Biochemist: How does a binder grip a surface that mixes greasy side chains with hydroxyls and charges, which give up water only at a cost? Our target is Rpo5, a subunit of archaeal DNA-directed RNA polymerase.

Its sequence is: MKKGKVSIHEHGLVPRHEIMEGGEVKELLEKYKIKKEQLPKIKSSDPVIKEIKAVMGDVVKIKRRSRTAGKFISYRLVIE

The starting nanobody is: QLQLVESGGGLVQAGGSLRLSCTASGRADIMGWFRQGPGKEREFVASIIVPLDITYYADSVKGRFTISRDNAKNTLYLQMNSLKSEDTAVYYCAKGVISGSGYAYTSESAFDVWGKGTRVTVSS

Structural biologist: All structures and binding effects here are computed, and would need testing at the bench. Numbering runs sequentially along each chain, not by an antibody scheme. Edited residues are the binder's, and those they touch are the target's. Each mutant is made from, and compared with, the best design so far, the incumbent.

Biochemist: What do L52->Y and I54->L do?

Structural biologist: L52 nestles among target L28, Y32, I34, L39 and Y75, while I54 rests against I34 and Q38. The mutant ranks lower, with no reliable binding pose. Tyrosine may crowd that hydrophobic pocket, though neither edit is isolated.

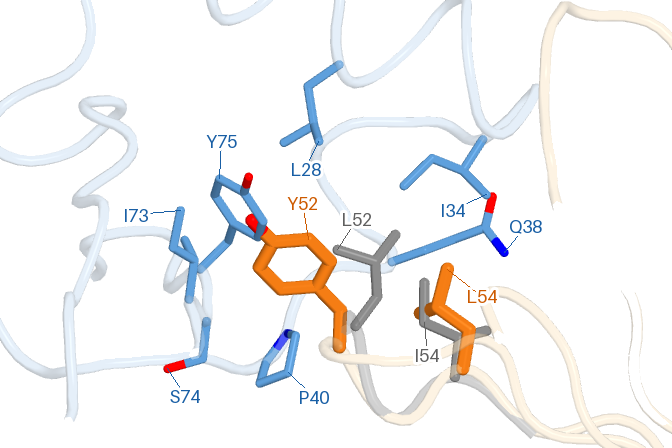
L52->Y and I54->L overlaid on the earlier pose, old side chains gray and new orange, with target L28, I34, Q38, P40, I73, S74 and Y75 blue. Throughout, dashed lines are the polar contacts of just the one model drawn; the text counts only contacts that most of the models share.

Biochemist: And P51->L with Y105->F?

Structural biologist: P51 lies against target Y32 and Y75, and Y105 hydrogen-bonds to the Y32 backbone. Predicted affinity falls, and the placement becomes uncertain. Phenylalanine's missing hydroxyl could matter, but so could the leucine.

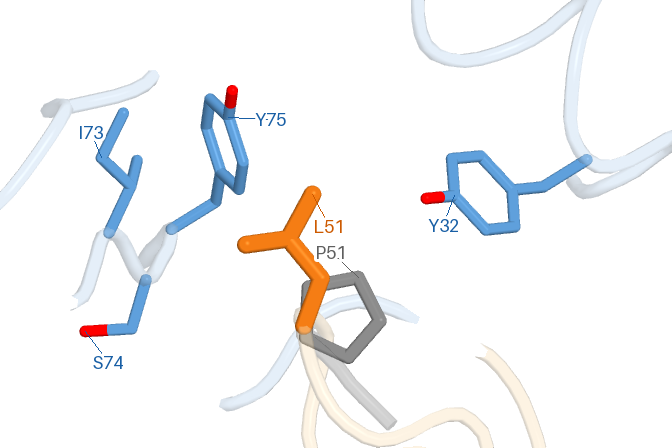
P51->L beside target Y32, I73, S74 and Y75.

Biochemist: What about D29->T with G100->Q?

Structural biologist: D29 touches and hydrogen-bonds to target Y32; G100 grazes K33. The ranking holds about level, so the incumbent stays. T29 only brushes Y32 and Q100 has no lasting partner, but binder I54 reaches target L39 and binder Y56 hydrogen-bonds to target Q38, perhaps compensating.

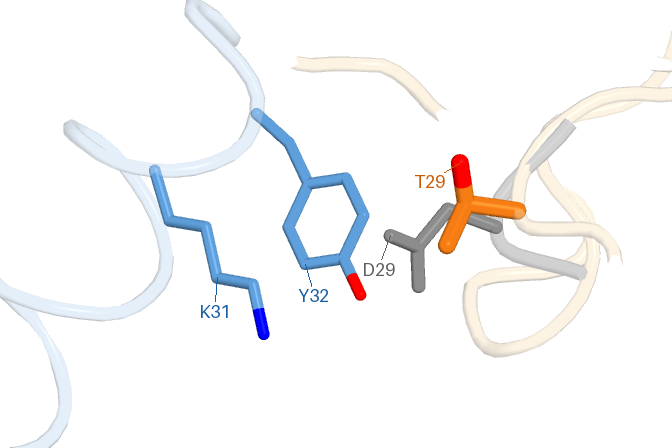
D29->T beside target K31 and Y32.

Biochemist: D29 and Y105 both hydrogen-bond to target Y32. What follows from D29->S with Y105->I?

Structural biologist: This is expected to be a weaker binder. Its pose is unresolved, so blaming the disturbance of both bonds remains an inference.

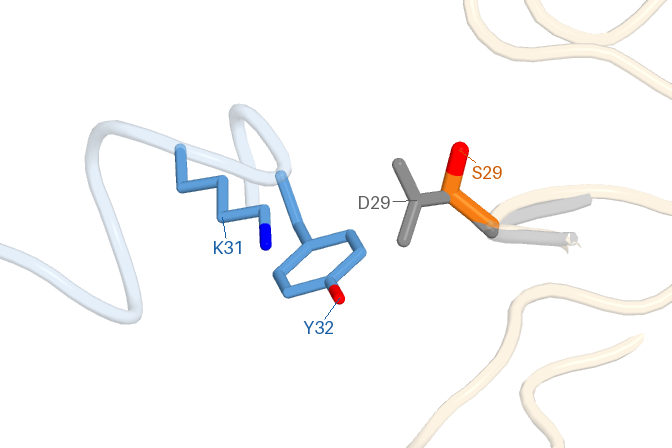
D29->S overlaid on the earlier pose, near target K31 and Y32.

Biochemist: S101 has no regular target partner. Does S101->E matter?

Structural biologist: Predicted affinity is essentially unchanged, and the edit is not kept. Glutamate finds no steady partner either, which probably explains it.

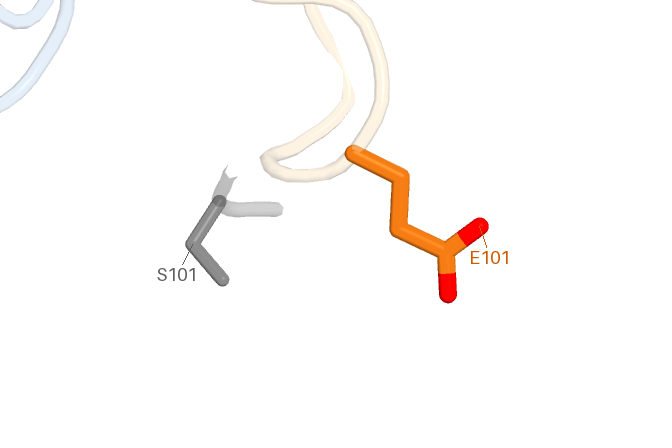
S101->E, with the old binder overlaid on the new pose and no target residue nearby.

Biochemist: Suppose D29->S accompanies S101->I?

Structural biologist: Of the old residues, only D29 engages the target, at Y32. The mutant ranks lower and cannot be placed reliably. Serine is a suspect, but the D29->T mutant loses the hydrogen bond without penalty, so that bond alone is an incomplete explanation.

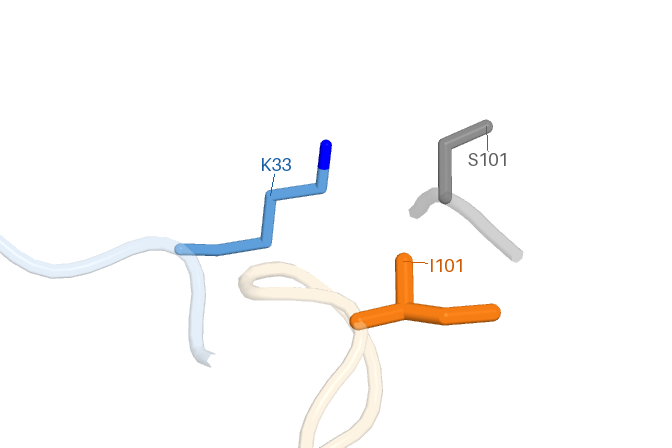
S101->I overlaid on the earlier pose, near target K33.

Biochemist: G102 just skims target K33. How does G102->Y fare?

Structural biologist: It ranks about even and is left behind. The ring makes no persistent contact, so its bulk apparently adds nothing.

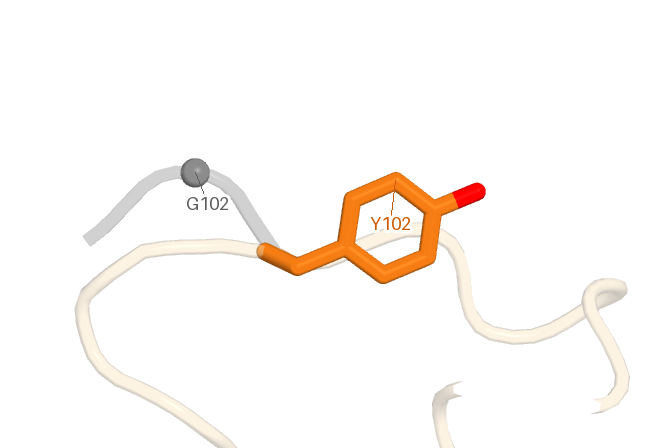
G102->Y, with no target residue close enough to draw.

Biochemist: And I98->V with S101->I?

Structural biologist: I98 leans on target Y32, while S101 is unengaged. The ranking is much the same, and the incumbent stands. The pose is uncertain, so contacts cannot explain this tolerance.

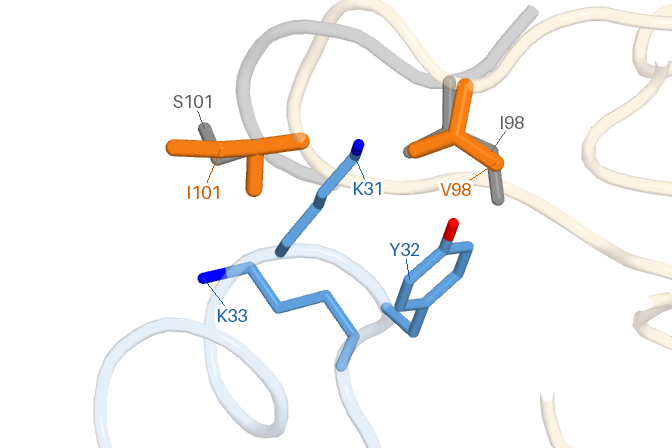
I98->V and S101->I near target K31, Y32 and K33.

Biochemist: What happens with I49->M and L52->Y?

Structural biologist: I49 touches target Y32, and L52 occupies the hydrophobic pocket. Predicted affinity falls, with no dependable pose. Both mutants carrying Y52 suffer, suggesting a poor fit, although each includes another edit.

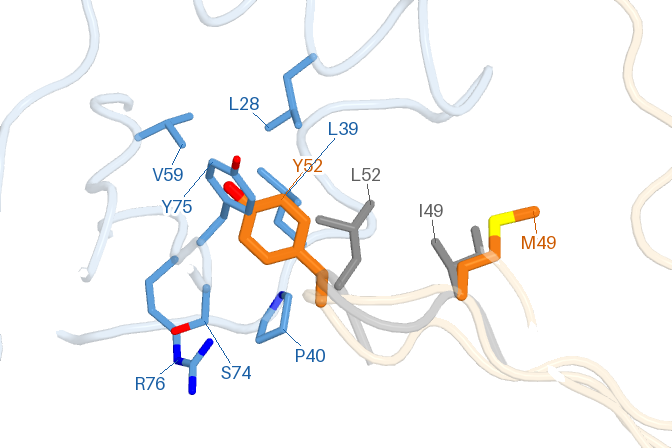
L52->Y and I49->M overlaid on the earlier pose, near target L28, L39, P40 and Y75.

Biochemist: How about P51->E with G102->T?

Structural biologist: P51 sits against target Y32 and Y75, and G102 grazes K33. This mutant ranks higher and becomes the incumbent, carrying both edits. E51 still touches both tyrosines, now hydrogen-bonds to them, and forms a salt bridge with target K31. T102 merely brushes K33. Binder I54 also gains target L39, and binder Y56 a hydrogen bond to target Q38. Glutamate plausibly suits this spot because its carboxylate accepts bonds that proline's ring cannot, though the pair leaves credit unassigned.

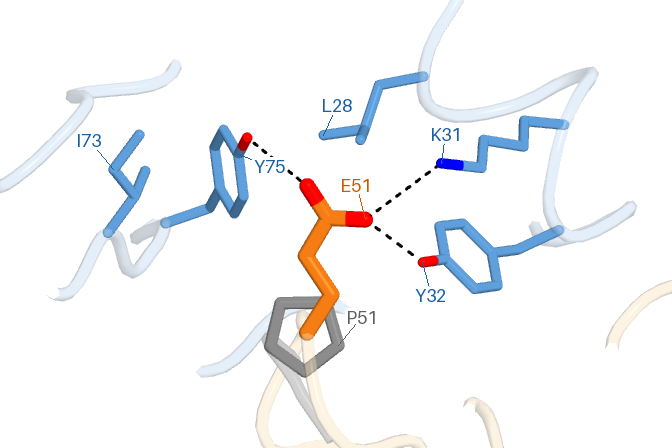
P51->E among target L28, K31, Y32, I73 and Y75.

Biochemist: E51 now engages target K31, Y32 and Y75, and I98 touches Y32. What of E51->P with I98->V?

Structural biologist: A weaker binder is expected. Both new residues touch Y32, but glutamate's polar bonds vanish, and binder R27 approaches the likewise positive target K31. The lost bonds seem the likelier cause, since an earlier mutant tolerates I98->V.

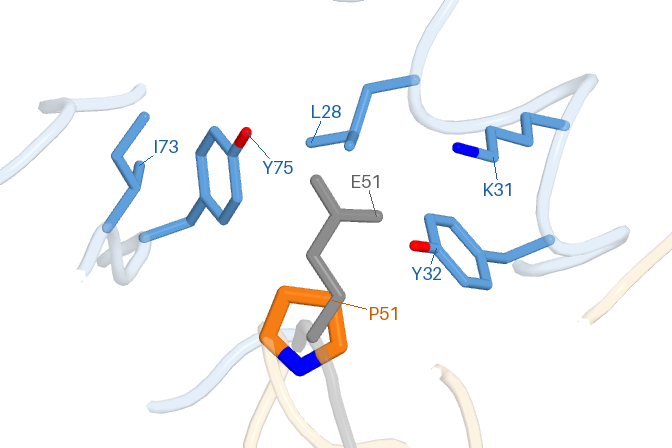
E51->P among target L28, K31, Y32, I73 and Y75.

Biochemist: What does Y105->M do alone, given tyrosine's bond to the target Y32 backbone?

Structural biologist: Predicted affinity falls. Methionine scarcely reaches Y32, and binder E51 loses its salt bridge to target K31, its close fit against Y32 and its hydrogen bond to Y75. Y105 may therefore help hold the wider interface in register.

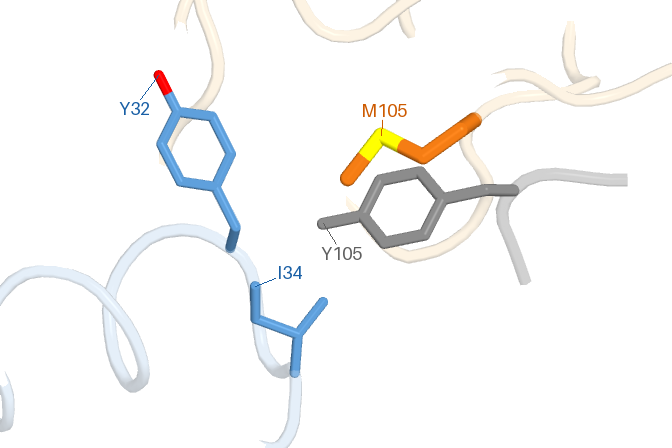
Y105->M beside target Y32 and I34.

Biochemist: And E51->L together with Y105->M?

Structural biologist: E51 bonds to target K31, Y32 and Y75, and Y105 to the Y32 backbone. The mutant ranks far lower, and no trustworthy pose emerges. Presumably these nonpolar side chains cannot replace either polar anchor.

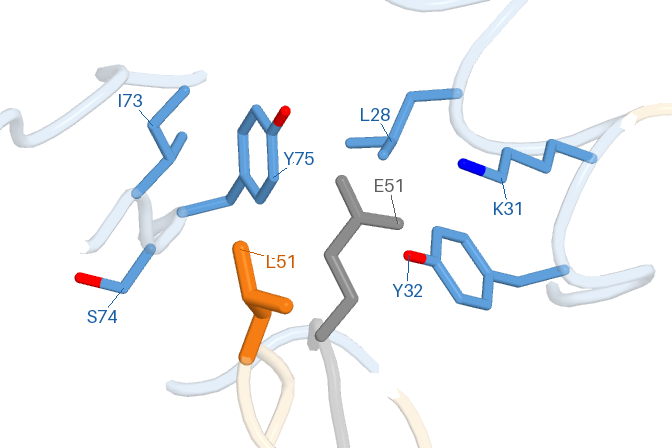
E51->L among target L28, K31, Y32 and Y75.

Biochemist: What comes of D53->E with T106->E?

Structural biologist: D53 lightly touches target P40 and R76; T106 has no consistent contact. Predicted affinity rises, and both edits enter the incumbent. E53 hydrogen-bonds to target S74 and forms a salt bridge with R76, while E106 stays unengaged. An extra methylene probably brings the charge at 53 within reach, though neither edit appears alone.

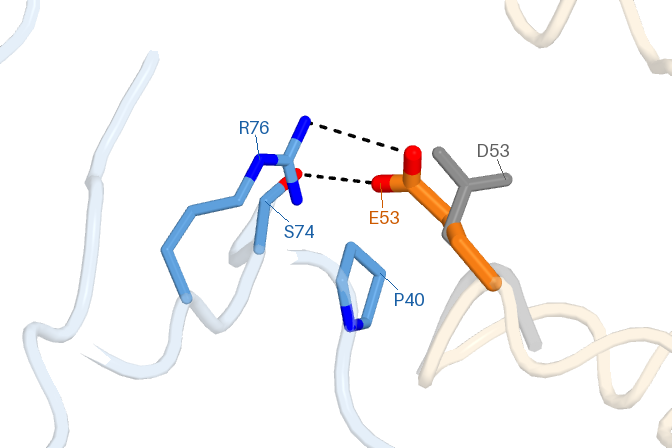
D53->E beside target P40, S74 and R76.

Biochemist: Y56 hydrogen-bonds to target Q38. What about Y56->R?

Structural biologist: That is expected to be a much weaker binder. Arginine makes only glancing contact with Q38. It can donate hydrogen bonds, but its flexible, charged chain apparently cannot reproduce tyrosine's geometry.

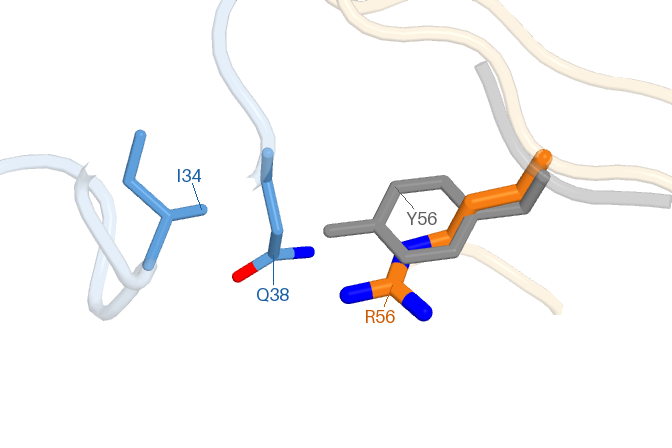
Y56->R beside target I34 and Q38.

Biochemist: And E51->P by itself, replacing the partner of target K31, Y32 and Y75?

Structural biologist: Predicted affinity falls sharply. Proline rests against both tyrosines without the salt bridge or hydrogen bonds. Binder I54 also loses target L39, and binder Y56 its bond to target Q38. This isolates E51's importance and suggests its polar bonds steady neighboring contacts.

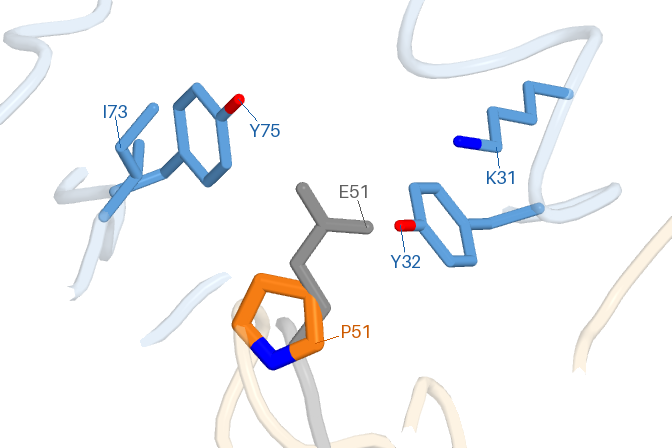
E51->P beside target K31, Y32, I73 and Y75.

Biochemist: How do I54->L and I98->V fare together?

Structural biologist: I54 contacts target I34, Q38 and L39, and I98 contacts Y32. The mutant ranks lower. V98 retains Y32, but L54 loses L39. Binder Y56 loses its bond to Q38, although binder A72 gains a backbone hydrogen bond to target T68. Leucine's different branching may shift the fit, but it is not isolated.

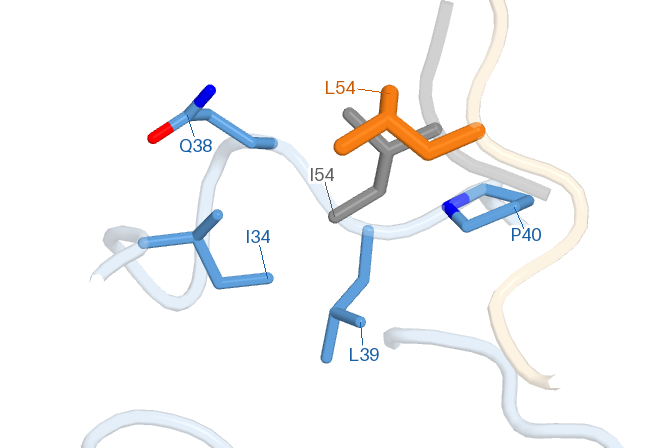
I54->L beside target I34, Q38, L39 and P40.

Biochemist: With I54 against target I34, Q38 and L39, what does I54->V do?

Structural biologist: It is expected to be a stronger binder, and becomes the incumbent. Valine keeps Q38 and L39 while giving up I34. The contacts alone do not explain the gain; perhaps a smaller side chain that is still beta-branched settles more easily.

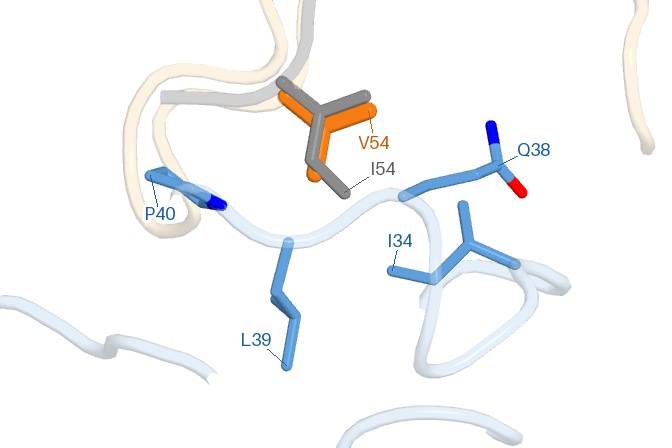
I54->V beside target I34, Q38, L39 and P40.

Biochemist: What about L52->W with Y105->K?

Structural biologist: L52 fills the pocket of target L28, Y32, I34, L39 and Y75, and Y105 bonds to the Y32 backbone. The mutant ranks far lower and has no credible pose. Tryptophan may overfill the pocket, lysine may forfeit the bond, or both.

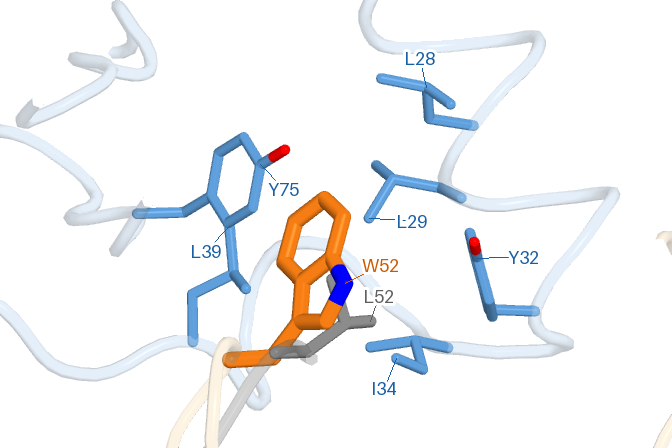
L52->W among target L28, L29, Y32, I34, L39 and Y75.

Biochemist: Which design is best overall?

Structural biologist: The one carrying P51->E, D53->E, I54->V, G102->T and T106->E. It ranks far higher than the start, and its interface is predicted with confidence.

Its sequence is: QLQLVESGGGLVQAGGSLRLSCTASGRADIMGWFRQGPGKEREFVASIIVELEVTYYADSVKGRFTISRDNAKNTLYLQMNSLKSEDTAVYYCAKGVISGSTYAYESESAFDVWGKGTRVTVSS

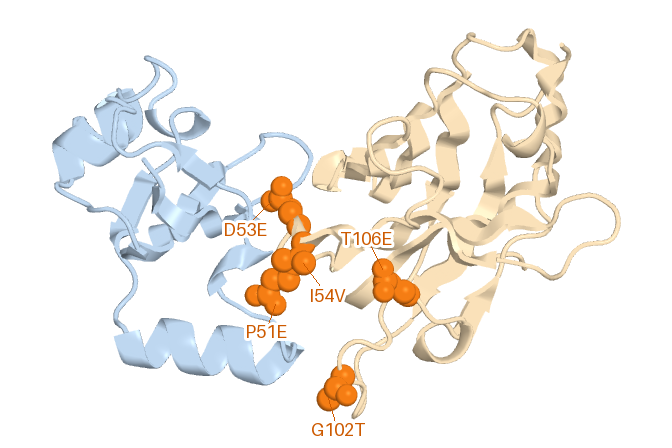
The final complex, target pale blue and binder pale orange, with side chains that differ from the start as orange spheres.

Biochemist: So what does this target want from a binder?

Structural biologist: The predictions favor a modest hydrophobic center bordered by well-placed polar groups. Binder L52 fills the pocket, and a small, branched V54 lies against target Q38 and L39. Glutamate at 51 links target K31, Y32 and Y75, while glutamate at 53 reaches S74 and R76, though its benefit is inferred from a paired edit. Tyrosines at 56 and 105 supply hydrogen bonds to target Q38 and the Y32 backbone. Binder I49 and I98 add nonpolar contact with target Y32, and binder Y103 rests against target K33.

Binder positions 100 to 102 and 106 hardly engage the target and show no benefit of their own. The predictions argue against proline at 51, arginine at 56 and methionine at 105. More tentatively, from paired edits, they also disfavor large aromatics at 52, leucine at 51 or 54, serine at 29, and the other replacements tried for Y105.